# Successive mutations in a minibinder against a bacterial acyltransferase

The most distinctive feature of the site studied here is a tryptophan, set in a loop of the target among polar and charged neighbors. The target is an acyltransferase from Micrococcales, an enzyme of the class that transfers acyl groups between molecules. The binder is a minibinder of 92 residues.

Target sequence: MEHRAPVFQNEGTIHFGDRAEFSGAEARSFIRAIGGAVIEVGNRSYMNSGVTLTAVERIVIGDDVKLGSFVAISDYGSHELFAGSGIVRAPVVIGNNVWIGRGSFVMPGVTIGDNSVIGAGSVVTKDIPANSVAFGSPARVTKTLPETSAPRR

Starting design: MSKEEKLERLEEMLEKNKKMIKKYPDYLTGEQKDLLYEDAIDFGVNYARLDIPEEEKQKLKEEVAKHRDDVDKAIDIIRKTLREVIEREFSR

Folding the sequences together gives this model.
């Protein structure tokens, strides 16, 4: 099976941590930093086939993140996509150890907290807390686990 | 990619997926669990660069769905099937 490299449009900064990878098995990924934008992908993160990252300002993806095939993340959008929002540009932050299920969209300005799972085919329009499961269009949080706190310090 | 490297990458990915699924065992619908296992299969196949016929992959997805509420079993079925694919690739 041939794995094709992502298509890059880098007018800013695109940085990948150690062992960060993109699959090209089914479709090429597109990674675009437009107009001085910043895209950071942390260590050991894996993006499956056909992922699209498009930044006009900033997309930050943490360590050990898994993006399913055809996940799309954008820090800008038109008003048609965000009825009543008026937000055109807003950074996206994906925490560590996040799994974003196949075919999901992450909208501008969203922060997804550490250790969270986004179900397949979701449209994430609002922040998702750490240690949470969310899915749907729009995504709804169905469970948030308490943060692990140990009195070891 | 060597046989040993494919086996290591497959196991790494399956263990990561297993941990995340076990973290949230009762908080997804049945359909969403099935989709998450399908996603896990796709990660395993692509991360270990396996060559598996689409019909065989689809059968695996259907078999895993029969065990959606037993994460250990579901992941073991994926592991067994994908390891067999690796063995087959390197015997012929």
């Amino acid at each position: 099976m041939e794995h094709r490299a992502p298509v890059f449009q880098n007018e800013g900064t695109i940085h990948f941590g150690d062992r960060a990878e993109f699959s090209g098995a089914e479709a090429r990924s597109f990674i675009r930093a437009i107009g001085g934008a910043v895209i950071e992908v942390g260590n050991r993160s894996y993006m499956n086939s056909g992922v699209t990252l498009t930044a006009v300002e900033r997309i930050v993806i943490g360590d050990d993140v898994k993006l399913g095939s055809f996940v799309a993340i954008s820090d800008y959008g038109s008003h048609e996509l965000f009825a009543g929002s008026g937000i055109v540009r807003a950074p996206v932050v994906i925490g560590n150890n996040v799994w974003i299920g196949r075919g999901s969209f992450v909208m501008p300005g969203v922060t997804i907290g550490d250790n969270s799972v986004i179900g397949a085919g979701s449209v994430v329009t609002k922040d998702i807390p750490a240690n949470s499961v969310a899915f749907g269009s729009p995504a709804r949080v169905t469970k948030t686990l308490p943060e692990t706190s140990a009195p070891r310090r | 990619m060597s046989k040993e490297e494919k086996l290591e990458r497959l196991e790494e990915m399956l263990e990561k997926n297993k941990k995340m699924i076990k973290k949230y065992p009762d908080y997804l619908t049945g359909e969403q669990k099935d989709l998450l296992y399908e996603d896990a299969i796709d990660f395993g196949v692509n991360y270990a660069r396996l060559d598996i016929p689409e019909e065989e992959k689809q059968k695996l997805k259907e078999e895993v769905a029969k065990h959606r509420d037993d994460v250990d079993k579901a992941i073991d079925i994926i592991r067994k099937t994908l390891r067999e694919v690796i063995e087959r690739e390197f015997s012929r």

The tryptophan is Trp99 of the target. In the starting design, binder helices 1 and 2 both contacted it, and the loop between them lay along target residues from Asn115 to Lys143. No structure or binding outcome in this section was measured; the structures were predicted, and the outcomes were inferred from them. Each step altered the incumbent, the best design up to that point, which at first was the starting design.

Step 1. The Y24H variant of the binder was predicted to lose a great deal of affinity, so the incumbent stood. Tyr24, in the loop after helix 1, had used its side chain to hydrogen-bond to the backbone of target residues Asn115, Asn131 and Ser132, while also packing against Val117, Val133 and Leu145. The histidine variant had no reliable predicted placement. Histidine's smaller ring, which lacks the hydroxyl, probably could not replace both roles.

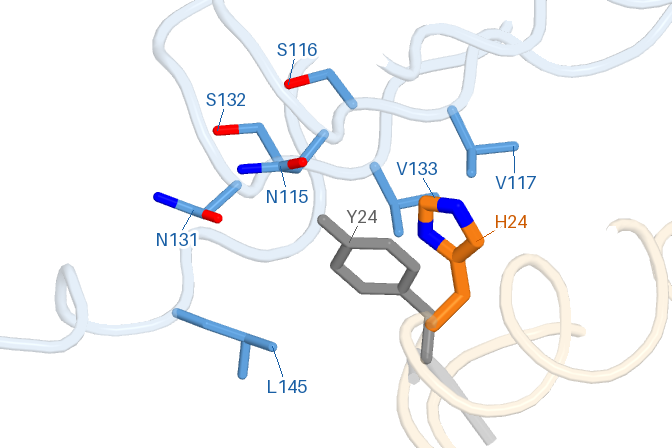
Close-up of Y24H, laid onto the earlier design's pose, with the old side chain in gray, the new one in orange and target residues including Asn115, Asn131, Ser132 and Leu145 in blue. These views use one predicted model apiece and draw its polar contacts as dashes; some don't hold up in repeat predictions, and the text doesn't count them.

Step 2. After N17Q and Y47R, made together, the binder was predicted to hold on to the target far more loosely than the incumbent did, and neither mutation was kept. Asn17, on helix 1, had packed against the target's Trp99; Tyr47, on helix 2, had hydrogen-bonded to Arg19 and packed against Tyr46. Neither new residue was placed with confidence. Arginine at position 47 would probably have set like charges together near Arg19, but the pair leaves the share of each mutation unknown.

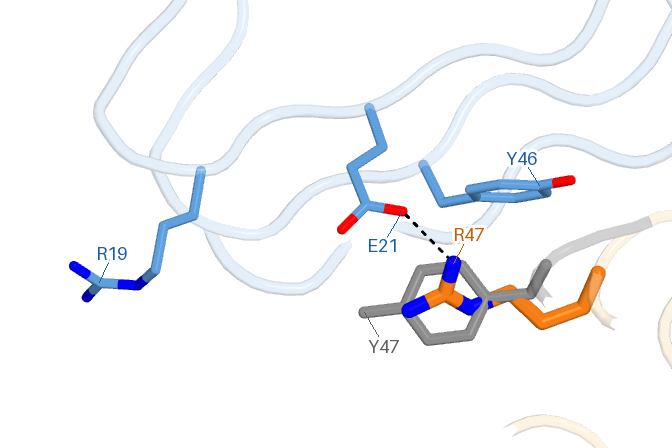
Close-up of Y47R, with target residues Arg19, Glu21 and Tyr46 drawn.

Step 3. It is N17S whose consequences for binding are reported here: binding was predicted to improve, and Ser17 entered the incumbent. Asn17 had only packed against Trp99 of the target. Serine kept that contact and added a hydrogen bond to the target's Lys66. The likely benefit was a small polar side chain that served both neighbors.

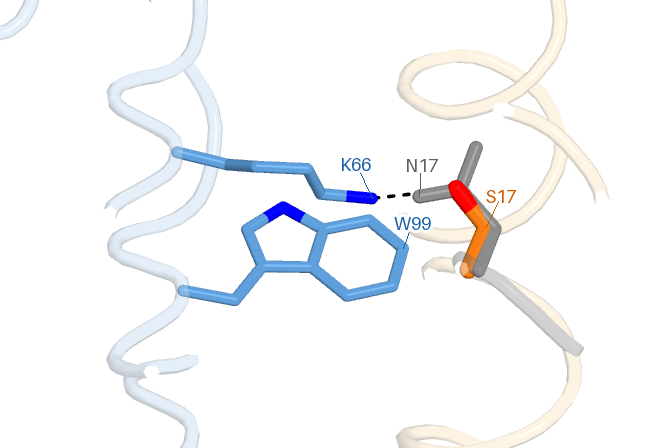
Close-up of N17S, with target residues Lys66 and Trp99 drawn.

Step 4. Model output for L36I: severely impaired binding to the target, so Leu36 was retained. This helix 2 residue had packed against Trp99, and isoleucine made no steady contact with the target. The predicted pose also shifted, costing the binder the Glu12 salt bridge to Arg19 and the new Ser17 hydrogen bond to Lys66. Leucine and isoleucine match in size and polarity, so the difference in side-chain branching may have been what mattered.

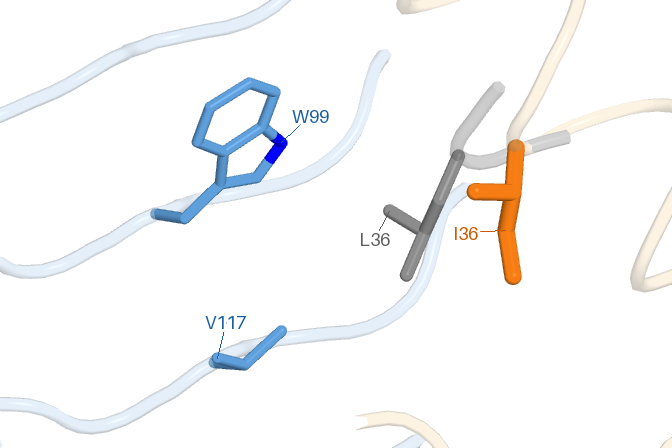
Close-up of L36I, with target residues Trp99 and Val117 drawn.

Step 5. The variant of the binder carrying M13E and F43I was predicted to lose much of its affinity, and the incumbent was unchanged. Met13, on helix 1, had packed against Tyr46 and Lys66 of the target. Phe43, on helix 2, had touched both of these as well as Asn48, Leu67, Gly68 and Trp99. The model placed neither replacement reliably. Isoleucine, smaller and not aromatic, probably could not cover so broad a surface, though M13E may have contributed to the loss.

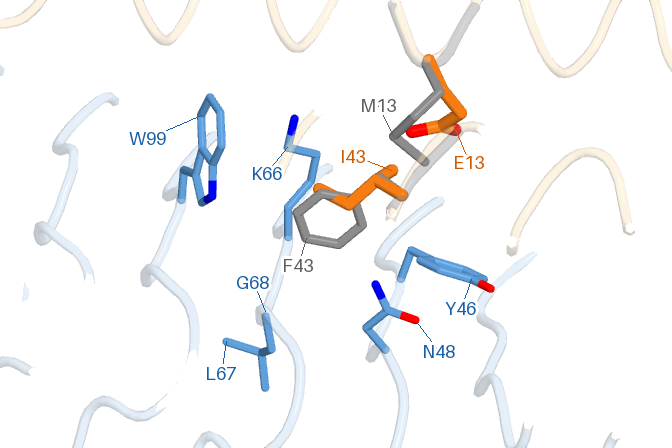
Close-up of M13E and F43I, laid onto the earlier design's pose, with target residues including Tyr46, Lys66, Leu67 and Trp99 drawn.

Step 6. After L28M and L35E, the binder was predicted to hold on to the target more tightly than the incumbent did, and both mutations were carried forward. Loop residue 28 had packed against Val133 and Phe135 of the target; methionine kept only the contact with Phe135. On helix 2, Leu35 had packed against Ala120, whereas Glu35 made only marginal contact there. Met20 of the binder gained a contact with Val98, but the contacts as a whole do not explain the improvement.

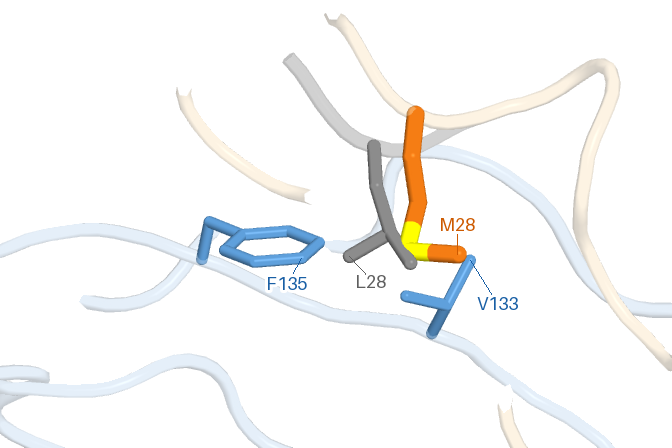
Close-up of L28M, with target residues Val133 and Phe135 drawn.

Step 7. It is F43L with Y47W whose consequences for binding are reported here: binding was predicted to worsen greatly, and both were dropped. Phe43 had spanned the target surface from Tyr46 to Trp99, and Tyr47 had packed against Tyr46. No dependable position was predicted for either new side chain. Leucine, though hydrophobic, lacks the aromatic ring of phenylalanine, which may have weakened this contact; the effect of Y47W cannot be separated from it.

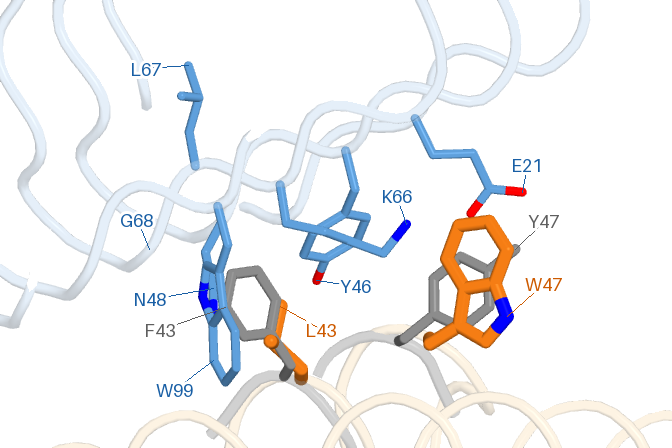
Close-up of F43L and Y47W, with target residues including Glu21, Tyr46, Lys66 and Trp99 drawn.

Step 8. Model output for K23R and D34N: improved binding to the target, and both mutations joined the incumbent. Arg23, near the end of helix 1, kept the lysine's hydrogen bond to the target's Asn131 and its packing against Leu145. Position 34, on helix 2, had no steady target contact before or after. The positive charge at position 23 was conserved, and the listed contacts do not show where the gain arose.

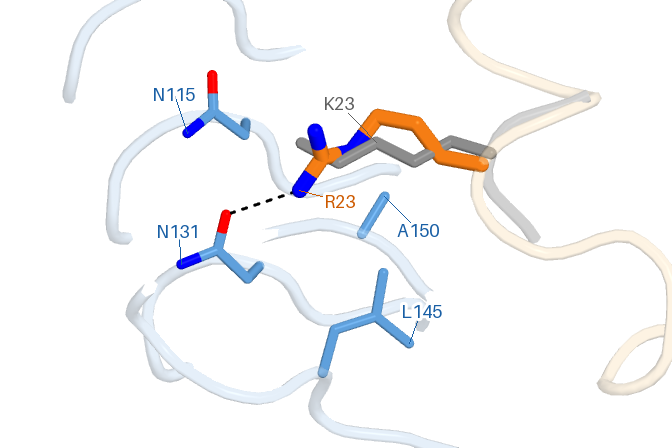
Close-up of K23R, with target residues Asn115, Asn131, Leu145 and Ala150 drawn.

Step 9. The Q32R and N46M variant of the binder was predicted to lose affinity heavily, and it was set aside. Both positions lie on helix 2: Gln32 had packed against the target's Phe135, and Asn46 had hydrogen-bonded to Asn48. Neither replacement had a trustworthy predicted position. Methionine cannot replace asparagine's side-chain hydrogen bond, a probable cost, but Q32R may also have done harm.

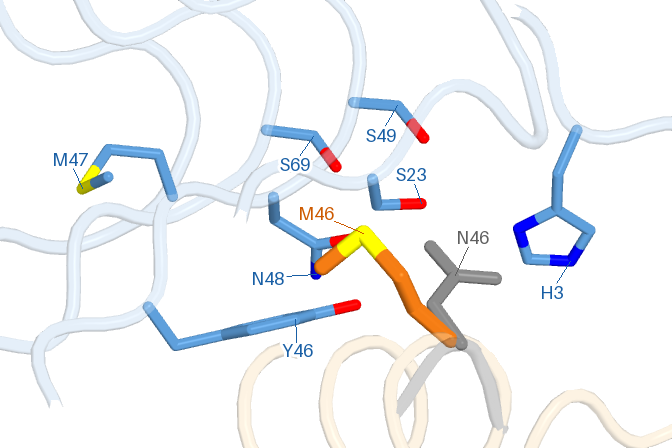
Close-up of N46M, laid onto the earlier design's pose, with target residues including His3, Tyr46 and Asn48 drawn.

Step 10. After S17D and Y24I, the binder was predicted to hold on to the target more loosely than the incumbent did, and the incumbent stood. Asp17 exchanged serine's hydrogen bond to Lys66 for a salt bridge and still packed against Trp99. Ile24, by contrast, lost tyrosine's hydrogen bonds to the target backbone and only grazed Val117, Val133 and Leu145. The loss of polar and aromatic character at position 24 is the likelier cause, though the pair does not prove it.

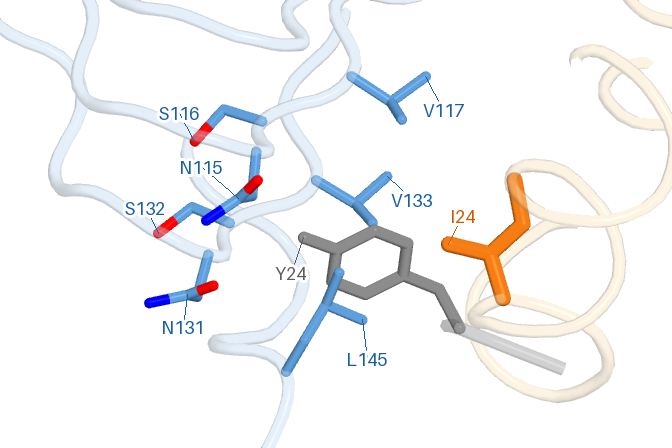
Close-up of Y24I, with target residues including Asn115, Val117, Ser132 and Leu145 drawn.

Step 11. It is L36R with Y47R whose consequences for binding are reported here: binding was predicted to worsen severely, and neither was retained. Leu36 had packed against Trp99 and Val117 of the target, and Tyr47 had packed against Tyr46 while hydrogen-bonding to Arg19. Neither arginine was modelled in a confident position. Placing charge in the hydrophobic contact at position 36 was probably unfavorable, as was a second positive charge near Arg19, but their effects remain combined.

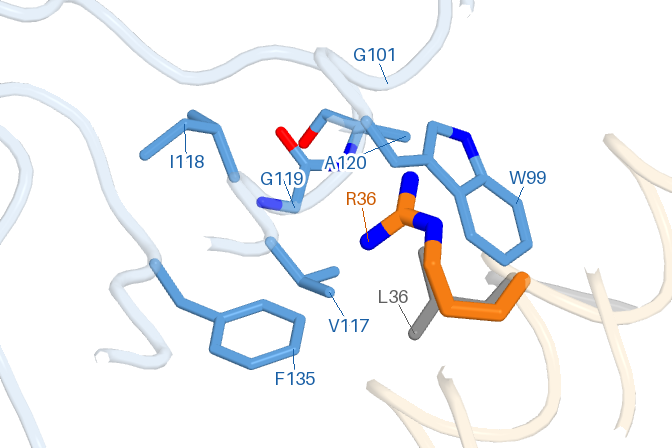
Close-up of L36R, laid onto the earlier design's pose, with target residues including Trp99, Val117, Ala120 and Phe135 drawn.

Step 12. Model output for Y27I and Q32N: impaired binding to the target, by a plain margin, and the incumbent was kept. In the loop, Ile27 still packed against the target's Lys143 and gained Val133, but the backbone hydrogen bond from position 27 to Thr142 disappeared. Asn32 retained the contact with Phe135. Lys16 of the binder also lost its contacts with Asp64 and Lys66. These lost polar contacts may account for the result, without showing which mutation caused it.

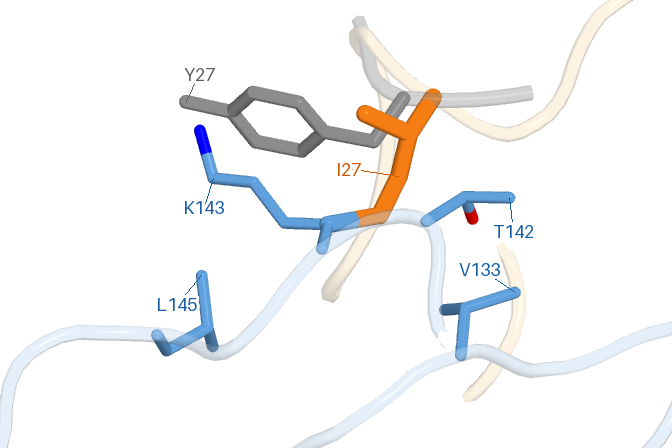
Close-up of Y27I, with target residues Val133, Thr142, Lys143 and Leu145 drawn.

Step 13. The R9N variant of the binder was predicted to lose affinity by a large margin, so Arg9 stayed. On helix 1, Arg9 had formed a salt bridge with Glu21 of the target; asparagine made no steady contact. An uncharged side chain cannot form that salt bridge, which probably explains much of the loss.

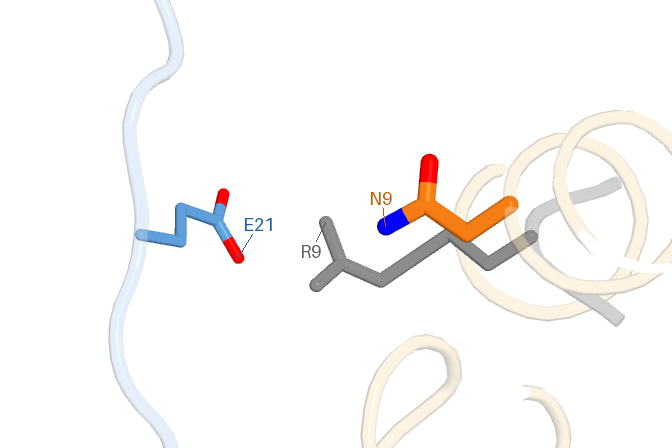
Close-up of R9N, with target residue Glu21 drawn.

Step 14. After R23I and F43A, the binder was predicted to hold on to the target far more loosely than the incumbent did, and both were rejected. Arg23 had hydrogen-bonded to Asn131, and Phe43 had covered the surface between Tyr46 and Trp99. The model gave neither new side chain a secure placement. Alanine is much too small to replace phenylalanine's contacts, a likely cause, although the loss of arginine's polar group is confounded with it.

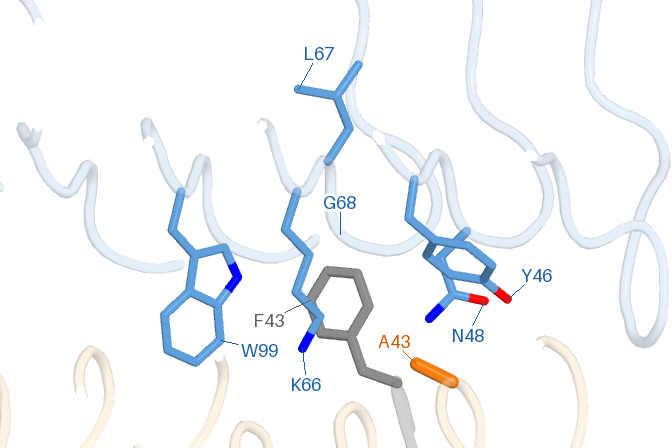
Close-up of F43A, with target residues including Tyr46, Lys66, Leu67 and Trp99 drawn.

Step 15. It is Y24W with Y47V whose consequences for binding are reported here: binding was predicted to worsen markedly, and the incumbent remained. Trp24 still packed against the target's Val117 and Val133 but lost tyrosine's hydrogen bonds to the backbone of Asn115 and Ser132. Val47 kept its packing against Tyr46 without the hydrogen bond to Arg19. Loss of the two tyrosine hydroxyls is a plausible shared cause.

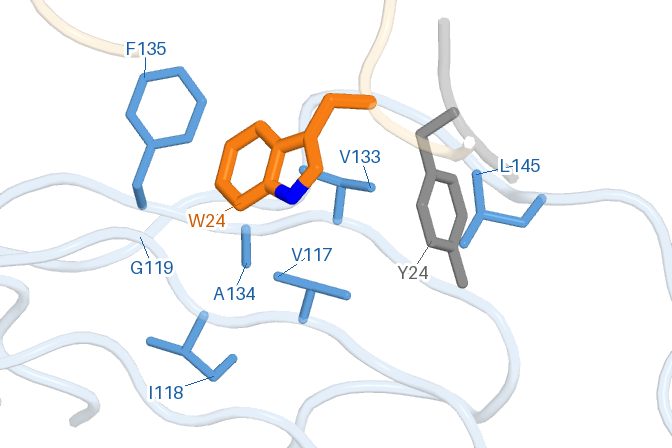
Close-up of Y24W, with target residues including Val117, Val133, Phe135 and Leu145 drawn.

Step 16. Model output for E35W: severely impaired binding to the target, and Glu35 was retained. The glutamate had made only slight contact with Ala120 and Phe135 of the target, and the tryptophan had no reliable predicted placement. So large a side chain may not have been accommodated here.

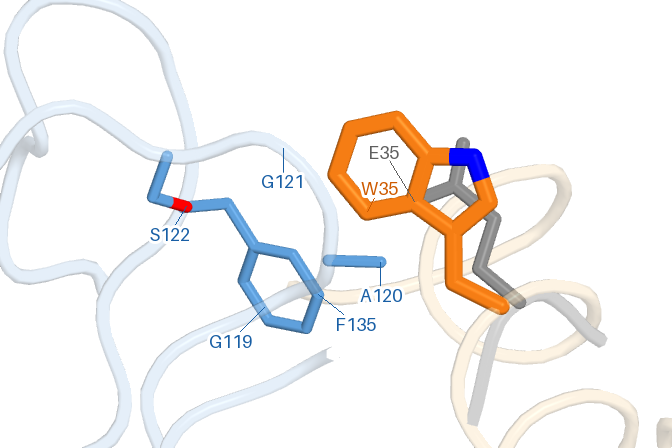
Close-up of E35W, laid onto the earlier design's pose, with target residues including Gly119, Ala120 and Phe135 drawn.

Step 17. The N46F variant of the binder was predicted to lose affinity severely, leaving the incumbent in place. Asn46 had hydrogen-bonded to and packed against Asn48 of the target, whereas phenylalanine was not confidently placed. Its bulky, nonpolar ring cannot make the side-chain hydrogen bond, which is the probable reason.

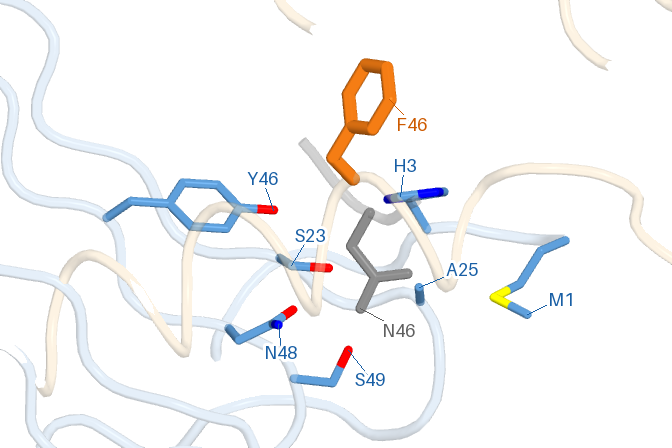
Close-up of N46F, laid onto the earlier design's pose, with target residues including His3, Tyr46 and Asn48 drawn.

The overall best was therefore the incumbent established at step 8, which carried N17S, L28M, L35E, K23R and D34N. It was predicted to bind far better than the starting design.

Final design: MSKEEKLERLEEMLEKSKKMIKRYPDYMTGEQKNELYEDAIDFGVNYARLDIPEEEKQKLKEEVAKHRDDVDKAIDIIRKTLREVIEREFSR

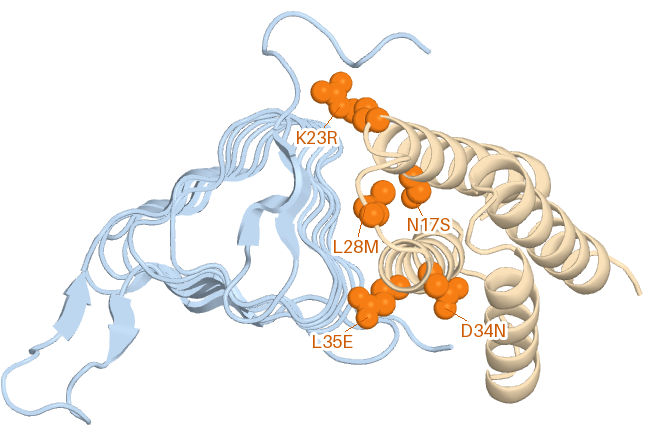
The whole final complex, with the target in pale blue, the binder in pale orange and the side chains that differ from the start as orange spheres.

For this target, the predictions favored a binder that surrounds Trp99 with well-fitted side chains and meets the polar groups around it. Leucine was favored at position 36, where even isoleucine failed alone. A small polar residue suited position 17, with serine reaching both Trp99 and Lys66. Phenylalanine was favored at position 43, although its smaller replacements were tried only alongside other mutations.

Beyond the tryptophan, tyrosine was favored at position 24, where both its ring and its hydroxyl appeared useful: histidine failed alone, and isoleucine and tryptophan failed in pairs. Arginine at position 9 suited Glu21, and asparagine at position 46 suited Asn48. Tyrosine at position 47 seemed worth keeping beside Arg19 and Tyr46, but its replacements were never isolated. A positive, hydrogen-bonding residue appeared suitable at position 23, with the same reservation. Asp39 and Asp42, which contacted Arg102, were never varied.

The predictions advised against removing the charge at position 9, losing the polar group at position 46, or placing tryptophan at position 35. They also gave reason for caution about arginine at positions 36 and 47, though those mutations were tested only in combination. The gains from L28M with L35E, and from K23R with D34N, belong to the pairs and remain largely unexplained by contacts.